A tyrosine sits one residue from the end of the target chain, offering a broad aromatic ring beside a patch of strands and loops. The target was NTF2-related export protein, and its partner was a helical minibinder of 63 residues. The structures and binding effects that follow may be plausible, but all were computed and none was measured.

The target sequence: MSGVCARNTDPGPRADTSPNKILSTEQFIEFYYQQFDTDRKALSALYREQSMLTFESTSALGVDAIVAKLTSLPFEKVKHQVSTLDAQPSMVEGGVVILVTGQLLVDEEQRPMNYTQAFQLARDQASGQYFVFNDVFKLVYG

The starting binder: MSLVEEFYEAIKRGDPSRWVDALKRLAKTKSREELKRIVEEAKKYRGGDHLRQARILVKIQAQ

A model of the two together, with the target as the first chain:
């Protein structure tokens, strides 16, 4: 019988030094835009009563107003394409500030529109889940 | 100068800070169809990326 090696357990690095926050941030943004691009109503799960969205200078406070704004956008098709992403821990324990730059394809447009979006994530104390506390979206013109 | 005239002047000059602001102000009182007409009339002053961007902004800003 040829060479079946026993797989050893990797003693691994200690969990307390893990870069999990950075990976979670990238996964959050990927999930956020996948949901945005396929079903904006589903984004309601990521916002709370205290959340505020400013979308191209129009502000909405709370999950109901935010979802109403996002679902009112008359996109038949939309795709976010992330170009750059940076994240930092924030003052709130477990909170994260995220800055995204990217390109937005709308409907049948052949050329994308540049955008930037800033997120402040916070942790829901009761559930431990992340939610979007602040959300600022702007198109970049020029 | 009216707000529509400000928009056309800013489009003509290629000044996005002014035409974006003008278009957002127009969106407070104009329907999406009215804004589409205003933007399409602007092509006689300038086409290209500014007009394309204005069309996208109308989709996002109009009520």
């Amino acid at each position: 019988m040829s060479g079946v090696c026993a797989r050893n357990t990797d003693p691994g690095p200690r969990a307390d030094t893990s870069p999990n926050k950075i990976l979670s941030t990238e996964q959050f943004i990927e999930f956020y835009y996948q949901q945005f691009d396929t079903d904006r109503k589903a984004l309601s799960a990521l916002y709370r009563e205290q959340s505020m969205l400013t979308f191209e200078s129009t502000s909405a406070l709370g999950v109901d107003a935010i979802v109403a704004k996002l679902t009112s956008l008359p996109f038949e098709k939309v795709k976010h394409q992330v170009s750059t992403l940076d994240a930092q821990p924030s003052m709130v324990e477990g909170g994260v500030v995220i800055l995204v730059t990217g390109q937005l394809l709308v409907d049948e447009e052949q050329r994308p529109m540049n955008y930037t979006q800033a997120f402040q994530l916070a942790r829901d104390q009761a559930s431990g889940q992340y939610f979007v506390f602040n959300d600022v979206f702007k198109l970049v013109y020029g | 100068m009216s707000l529509v005239e400000e928009f056309y002047e800013a489009i003509k000059r290629g000044d996005p800070s002014r035409w974006v602001d003008a278009l957002k102000r127009l969106a407070k009182t104009k329907s999406r169809e009215e804004l589409k007409r205003i933007v399409e009339e602007a092509k006689k002053y300038r086409g290209g990326d500014h007009l394309r961007q204005a069309r996208i902004l109308v989709k996002i800003q109009a009520q």

That tyrosine was Tyr141. In the starting model, the binder's Trp19 and Val20 rested against it from helix 2, as did Gln53 and Leu57 from helix 4. The rest of the interface came mostly from helix 4.

The first round tried L57F, in helix 4, and the modelled interaction stayed about the same. Leucine had touched the target's Glu56 and Tyr141, while phenylalanine kept only Tyr141. The binder's Pro16 gained packing and its Lys24 lost some, so the changes may have cancelled. Leucine stayed.

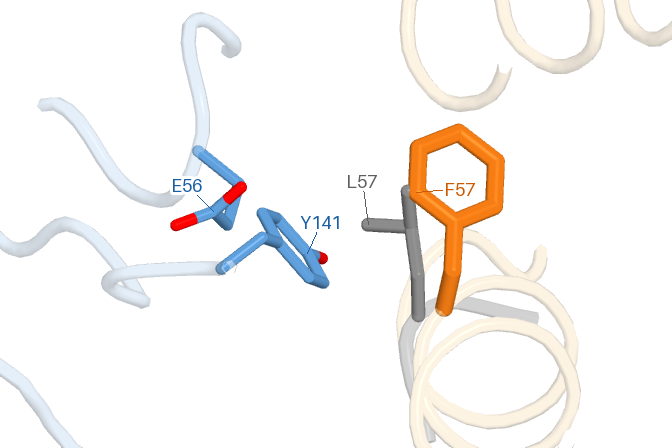
L57F beside the target's Glu56 and Tyr141, with the old side chain gray, the new one orange and target residues blue. Dashes in these pictures mark polar contacts in a single prediction; the text goes by what most predictions agree on, which may be fewer bonds.

With V20L, in helix 2, the modelled interaction became far weaker. Valine had lain against the target's Tyr141, and with leucine the binder could not be placed reliably. Both are hydrophobic, so the trouble was probably size or shape.

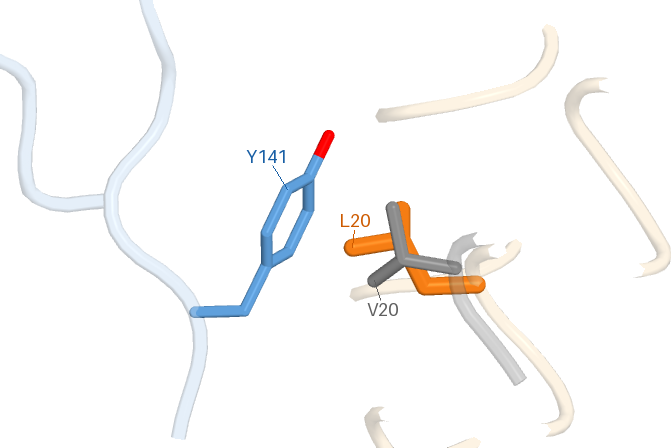
V20L with the target's Tyr141.

K24H, also in helix 2, made no real difference to the modelled interaction. Lysine had formed a salt bridge with the target's Glu56 and a hydrogen bond to its Ser57, though near the like-charged Lys138. Histidine hydrogen-bonded to and touched both Glu56 and Ser57, apparently a fair exchange. Lysine was retained.

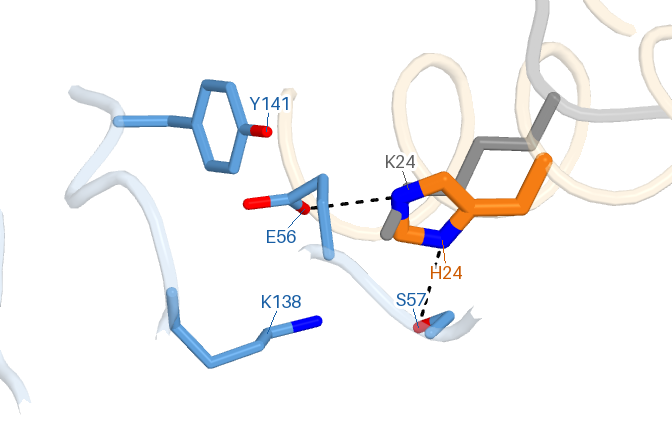
K24H among the target's Glu56, Ser57, Lys138 and Tyr141.

V20N weakened the modelled interaction drastically. No convincing complex emerged once polar asparagine replaced the valine against the target's Tyr141. Together with the leucine result, this suggested a need for something both compact and hydrophobic.

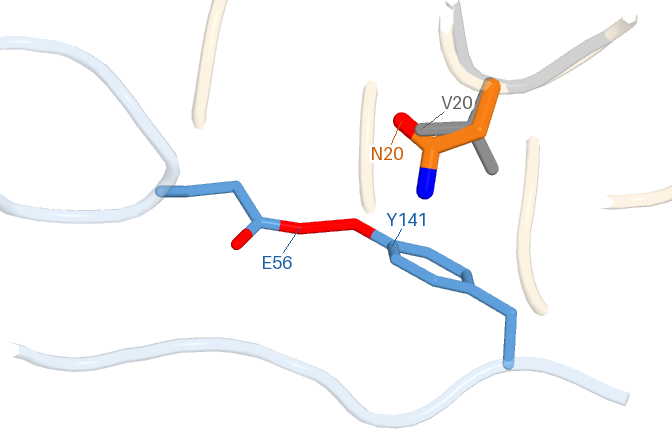
V20N, overlaid on the earlier design's pose, with the target's Glu56 and Tyr141.

After I56V, in helix 4, the modelled interaction was essentially unchanged. Valine lay on the target's Met113 as isoleucine had, so one carbon seemed dispensable. The binder's Arg55 also picked up a salt bridge to the target's Glu109, but the substitution was not adopted.

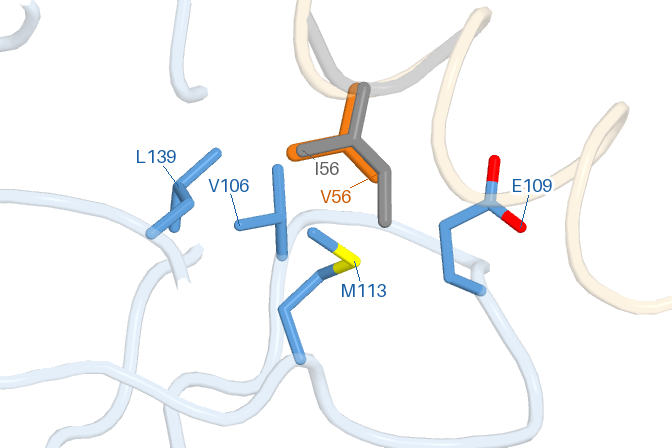
I56V near the target's Val106, Glu109, Met113 and Leu139.

R52D, a turn earlier in that helix, gave a weaker modelled interaction. Arginine had leaned on the target's Arg111 and hydrogen-bonded to the backbone of Arg111 and Pro112. An acid might seem a better neighbour for Arg111, yet the placement became uncertain, perhaps because aspartate was too short to supply that packing.

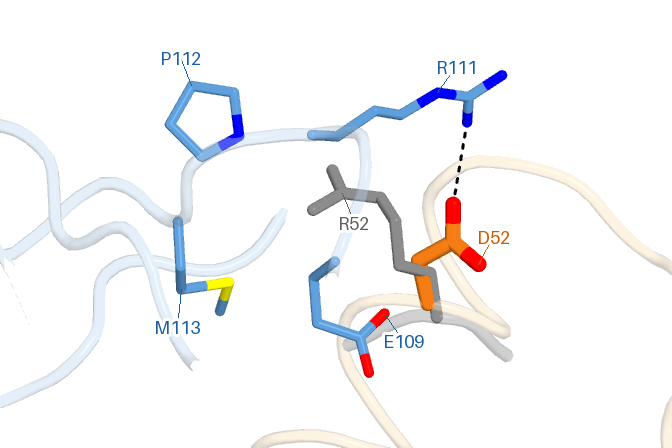
R52D with the target's Glu109, Arg111, Pro112 and Met113.

Q61E, at the end of helix 4, made the modelled interaction far stronger. Glutamine had hydrogen-bonded to the backbone of the target's Glu56. Glutamate instead settled against the target's Ser57, bonding to both backbone and side chain, while the binder's Lys24 gave up its bond to that serine and Ile60 reached the target's Leu73. A carboxylate accepts hydrogen bonds well, which presumably outweighed having Glu56 close by. This became the best design so far.

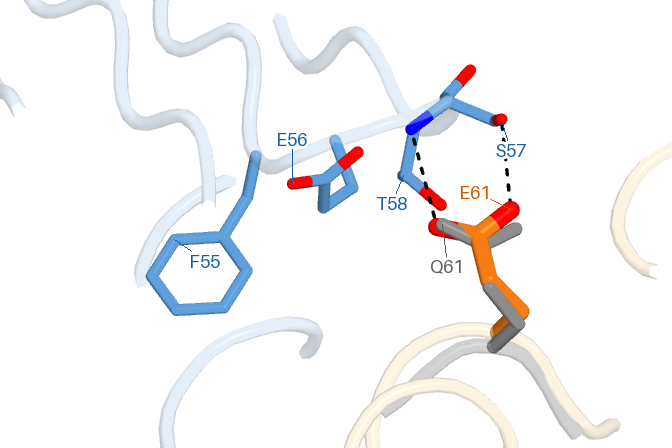
Q61E beside the target's Phe55, Glu56, Ser57 and Thr58.

On that new background, the modelled interaction weakened with H50Y, in helix 4. Histidine had only grazed the target's terminal Gly142, whereas tyrosine rested against it. The added contact did not explain the loss, and histidine stayed.

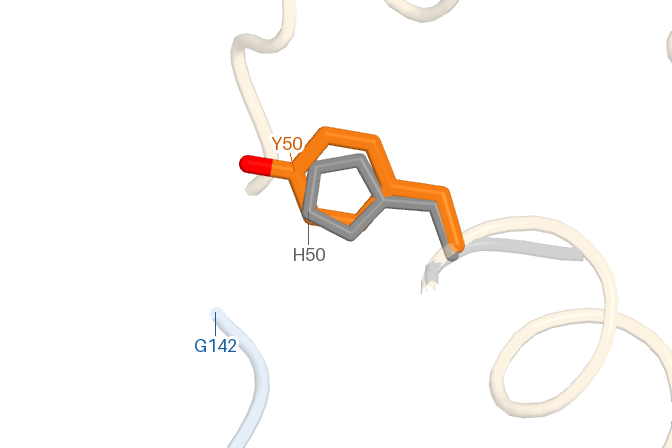
H50Y with the target's Gly142.

The next round brought K24L and a much weaker modelled interaction. Leucine could not replace lysine's salt bridge to the target's Glu56, and the binder had no dependable placement. Since histidine had been tolerated, the requirement seemed to be a polar partner for Glu56, charged or not.

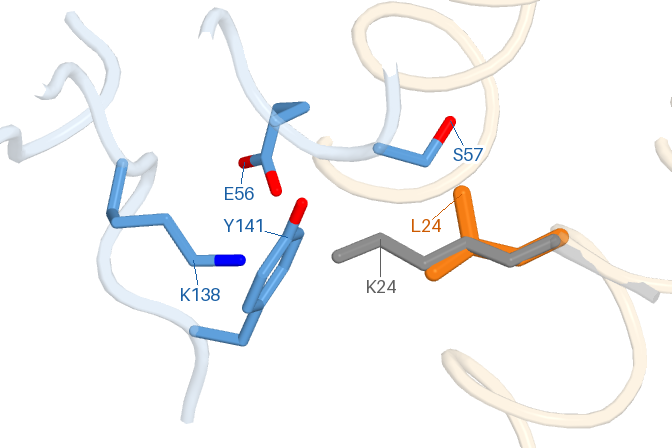
K24L among the target's Glu56, Ser57, Lys138 and Tyr141.

E61F left the modelled interaction far weaker. A phenyl ring cannot make glutamate's hydrogen bonds to the target's Ser57, which plausibly accounted for the lack of a credible complex.

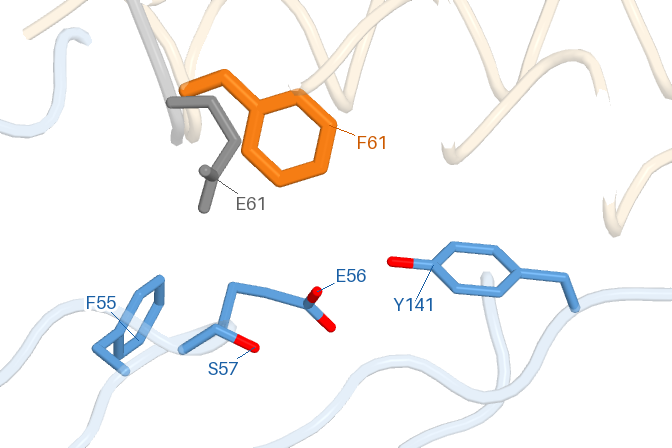
E61F with the target's Phe55, Glu56, Ser57 and Tyr141.

With K36E, in helix 3, the modelled interaction grew stronger. Neither lysine nor glutamate touched the target consistently. Elsewhere, the binder's Arg55 formed a salt bridge with the target's Glu109, Ile56 met the target's Val106, and Leu57 met its Leu139. The effect was presumably indirect, perhaps through overall charge or helix positioning. This substitution joined Q61E in the best design so far.

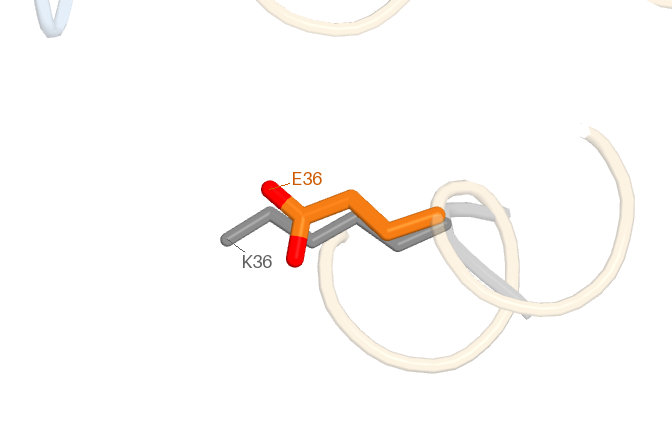
K36E, with no target residue near enough to be drawn.

K24E cost the modelled interaction a great deal of strength. It put an acid where lysine had paired with the target's Glu56, and no trustworthy arrangement was found. Any attraction to the target's Lys138 seemed unable to make up for it.

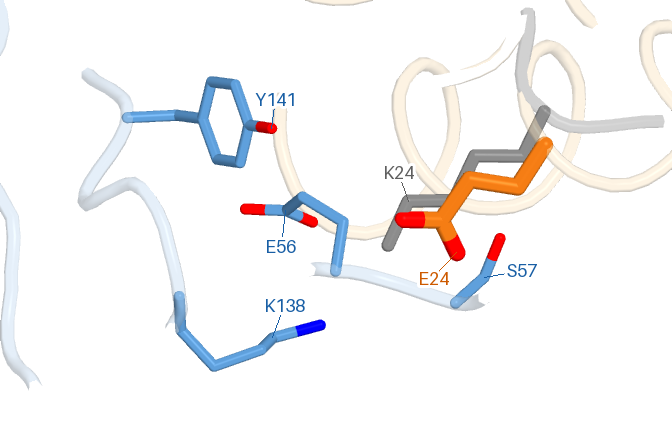
K24E among the target's Glu56, Ser57, Lys138 and Tyr141.

The modelled interaction held steady with P16N, in helix 2. Proline and asparagine both just brushed the target's Tyr141 and Gly142, as suits a peripheral position. The binder's Arg32 came to touch the target's Pro74 without evident benefit, and proline was kept.

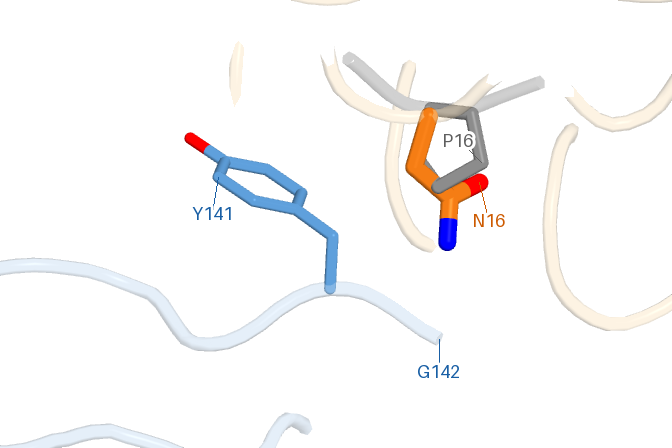
P16N beside the target's Tyr141 and Gly142.

I56D produced a far weaker modelled interaction. Isoleucine had been nestled against the target's Val106, Glu109 and Met113, and the aspartate variant could not be positioned with confidence. Valine had preserved the hydrophobic character here, whereas aspartate probably paid for burying a charge next to another acid.

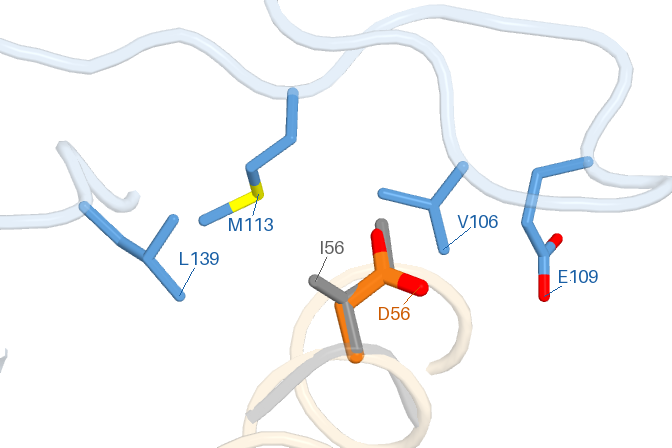
I56D, overlaid on the earlier design's pose, with the target's Val106, Glu109, Met113 and Leu139.

R52M strengthened the modelled interaction. Arginine had lain along the target's Glu109 and Arg111, with its charge uncomfortably near the latter. Methionine gave up the hydrogen bond to the target's Pro112 backbone but kept that packing and extended it to Met113, while the binder's His50 closed on Gly142. Given the aspartate result, length without repulsion seemed to be what counted. Met52 was carried forward in the best design so far.

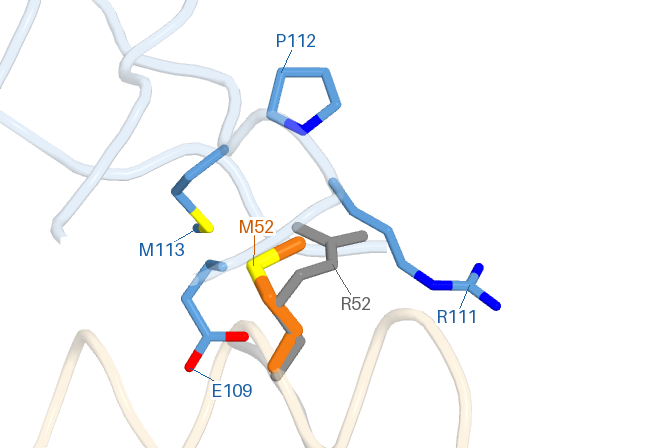
R52M with the target's Glu109, Arg111, Pro112 and Met113.

Under E61Y the modelled interaction was weaker. Tyrosine traded glutamate's hold on the target's Ser57 for hydrogen bonds and packing with Glu56, and the binder's Lys24 lost its salt bridge there. Like glutamine, it engaged Glu56 and fell short of glutamate, pointing to Ser57 as the more useful partner.

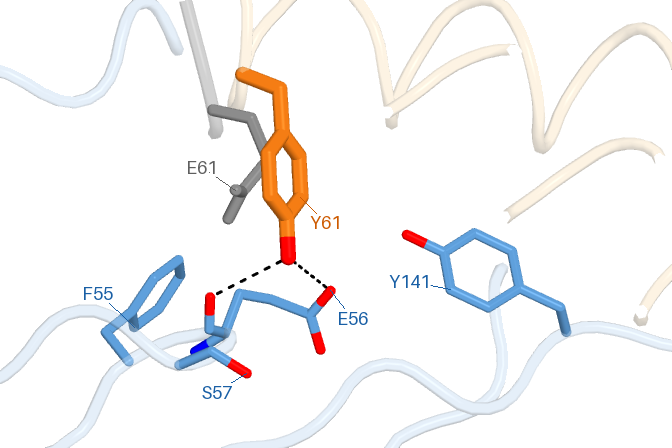
E61Y with the target's Phe55, Glu56, Ser57 and Tyr141.

D49M, in helix 4, sharply weakened the modelled interaction. Aspartate had formed a salt bridge with the target's Arg111, and with methionine the complex was no longer well defined. That arginine apparently needed a countercharge from this position, even while welcoming methionine a turn away.

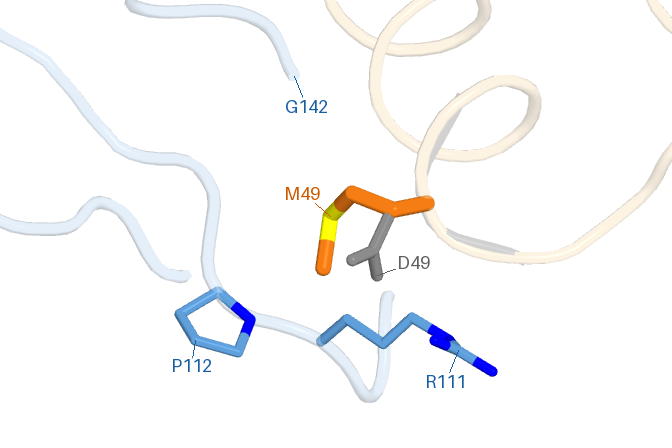
D49M, overlaid on the earlier design's pose, with the target's Arg111, Pro112 and Gly142.

Q63N, in the binder's tail, left the modelled interaction much as it was. Neither amide made lasting contact with the target, and the binder's Lys59 lost its contact with the target's Val106 at no apparent cost. Glutamine remained.

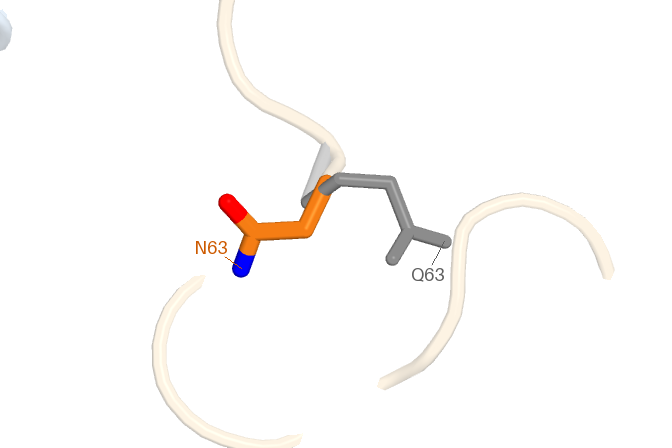
Q63N, with no target residue close enough to be shown.

The best design overall combined Q61E, K36E and R52M. Its modelled interaction was far stronger than the starting binder's, and its interface was predicted with confidence.

Its sequence: MSLVEEFYEAIKRGDPSRWVDALKRLAKTKSREELERIVEEAKKYRGGDHLMQARILVKIEAQ

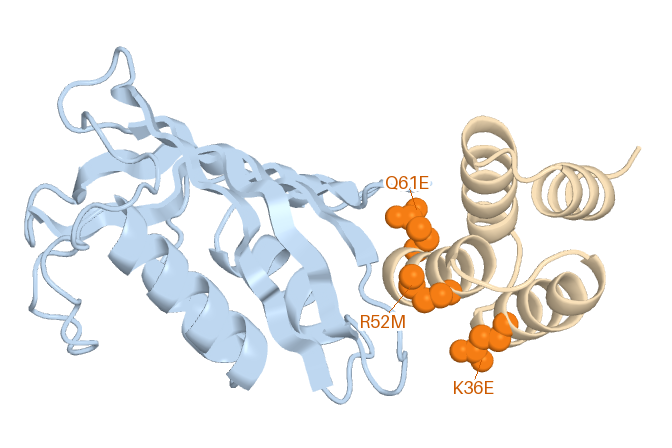
The whole final complex, with the target pale blue, the binder pale orange and side chains that differ from the start as orange spheres.

So what did this target want? The predictions favored a hydrophobic core of contacts: compact Val20 with Trp19 and Leu57 on the target's Tyr141, isoleucine or valine at binder position 56 on its Met113, and long, neutral Met52 along its Arg111. The binder's Gln53, Lys59 and Ile60 also contributed contacts, though none was varied.

Around that core, the predictions favored well-matched polar groups: glutamate at binder position 61 for the target's Ser57, lysine or histidine at 24 for its Glu56, and aspartate at 49 for its Arg111. Away from the interface, they preferred glutamate to lysine at 36. They argued against a larger or polar side chain at 20, leucine or an acid at 24, methionine at 49, tyrosine at 50, aspartate at 52 or 56, and aromatic rings at 61.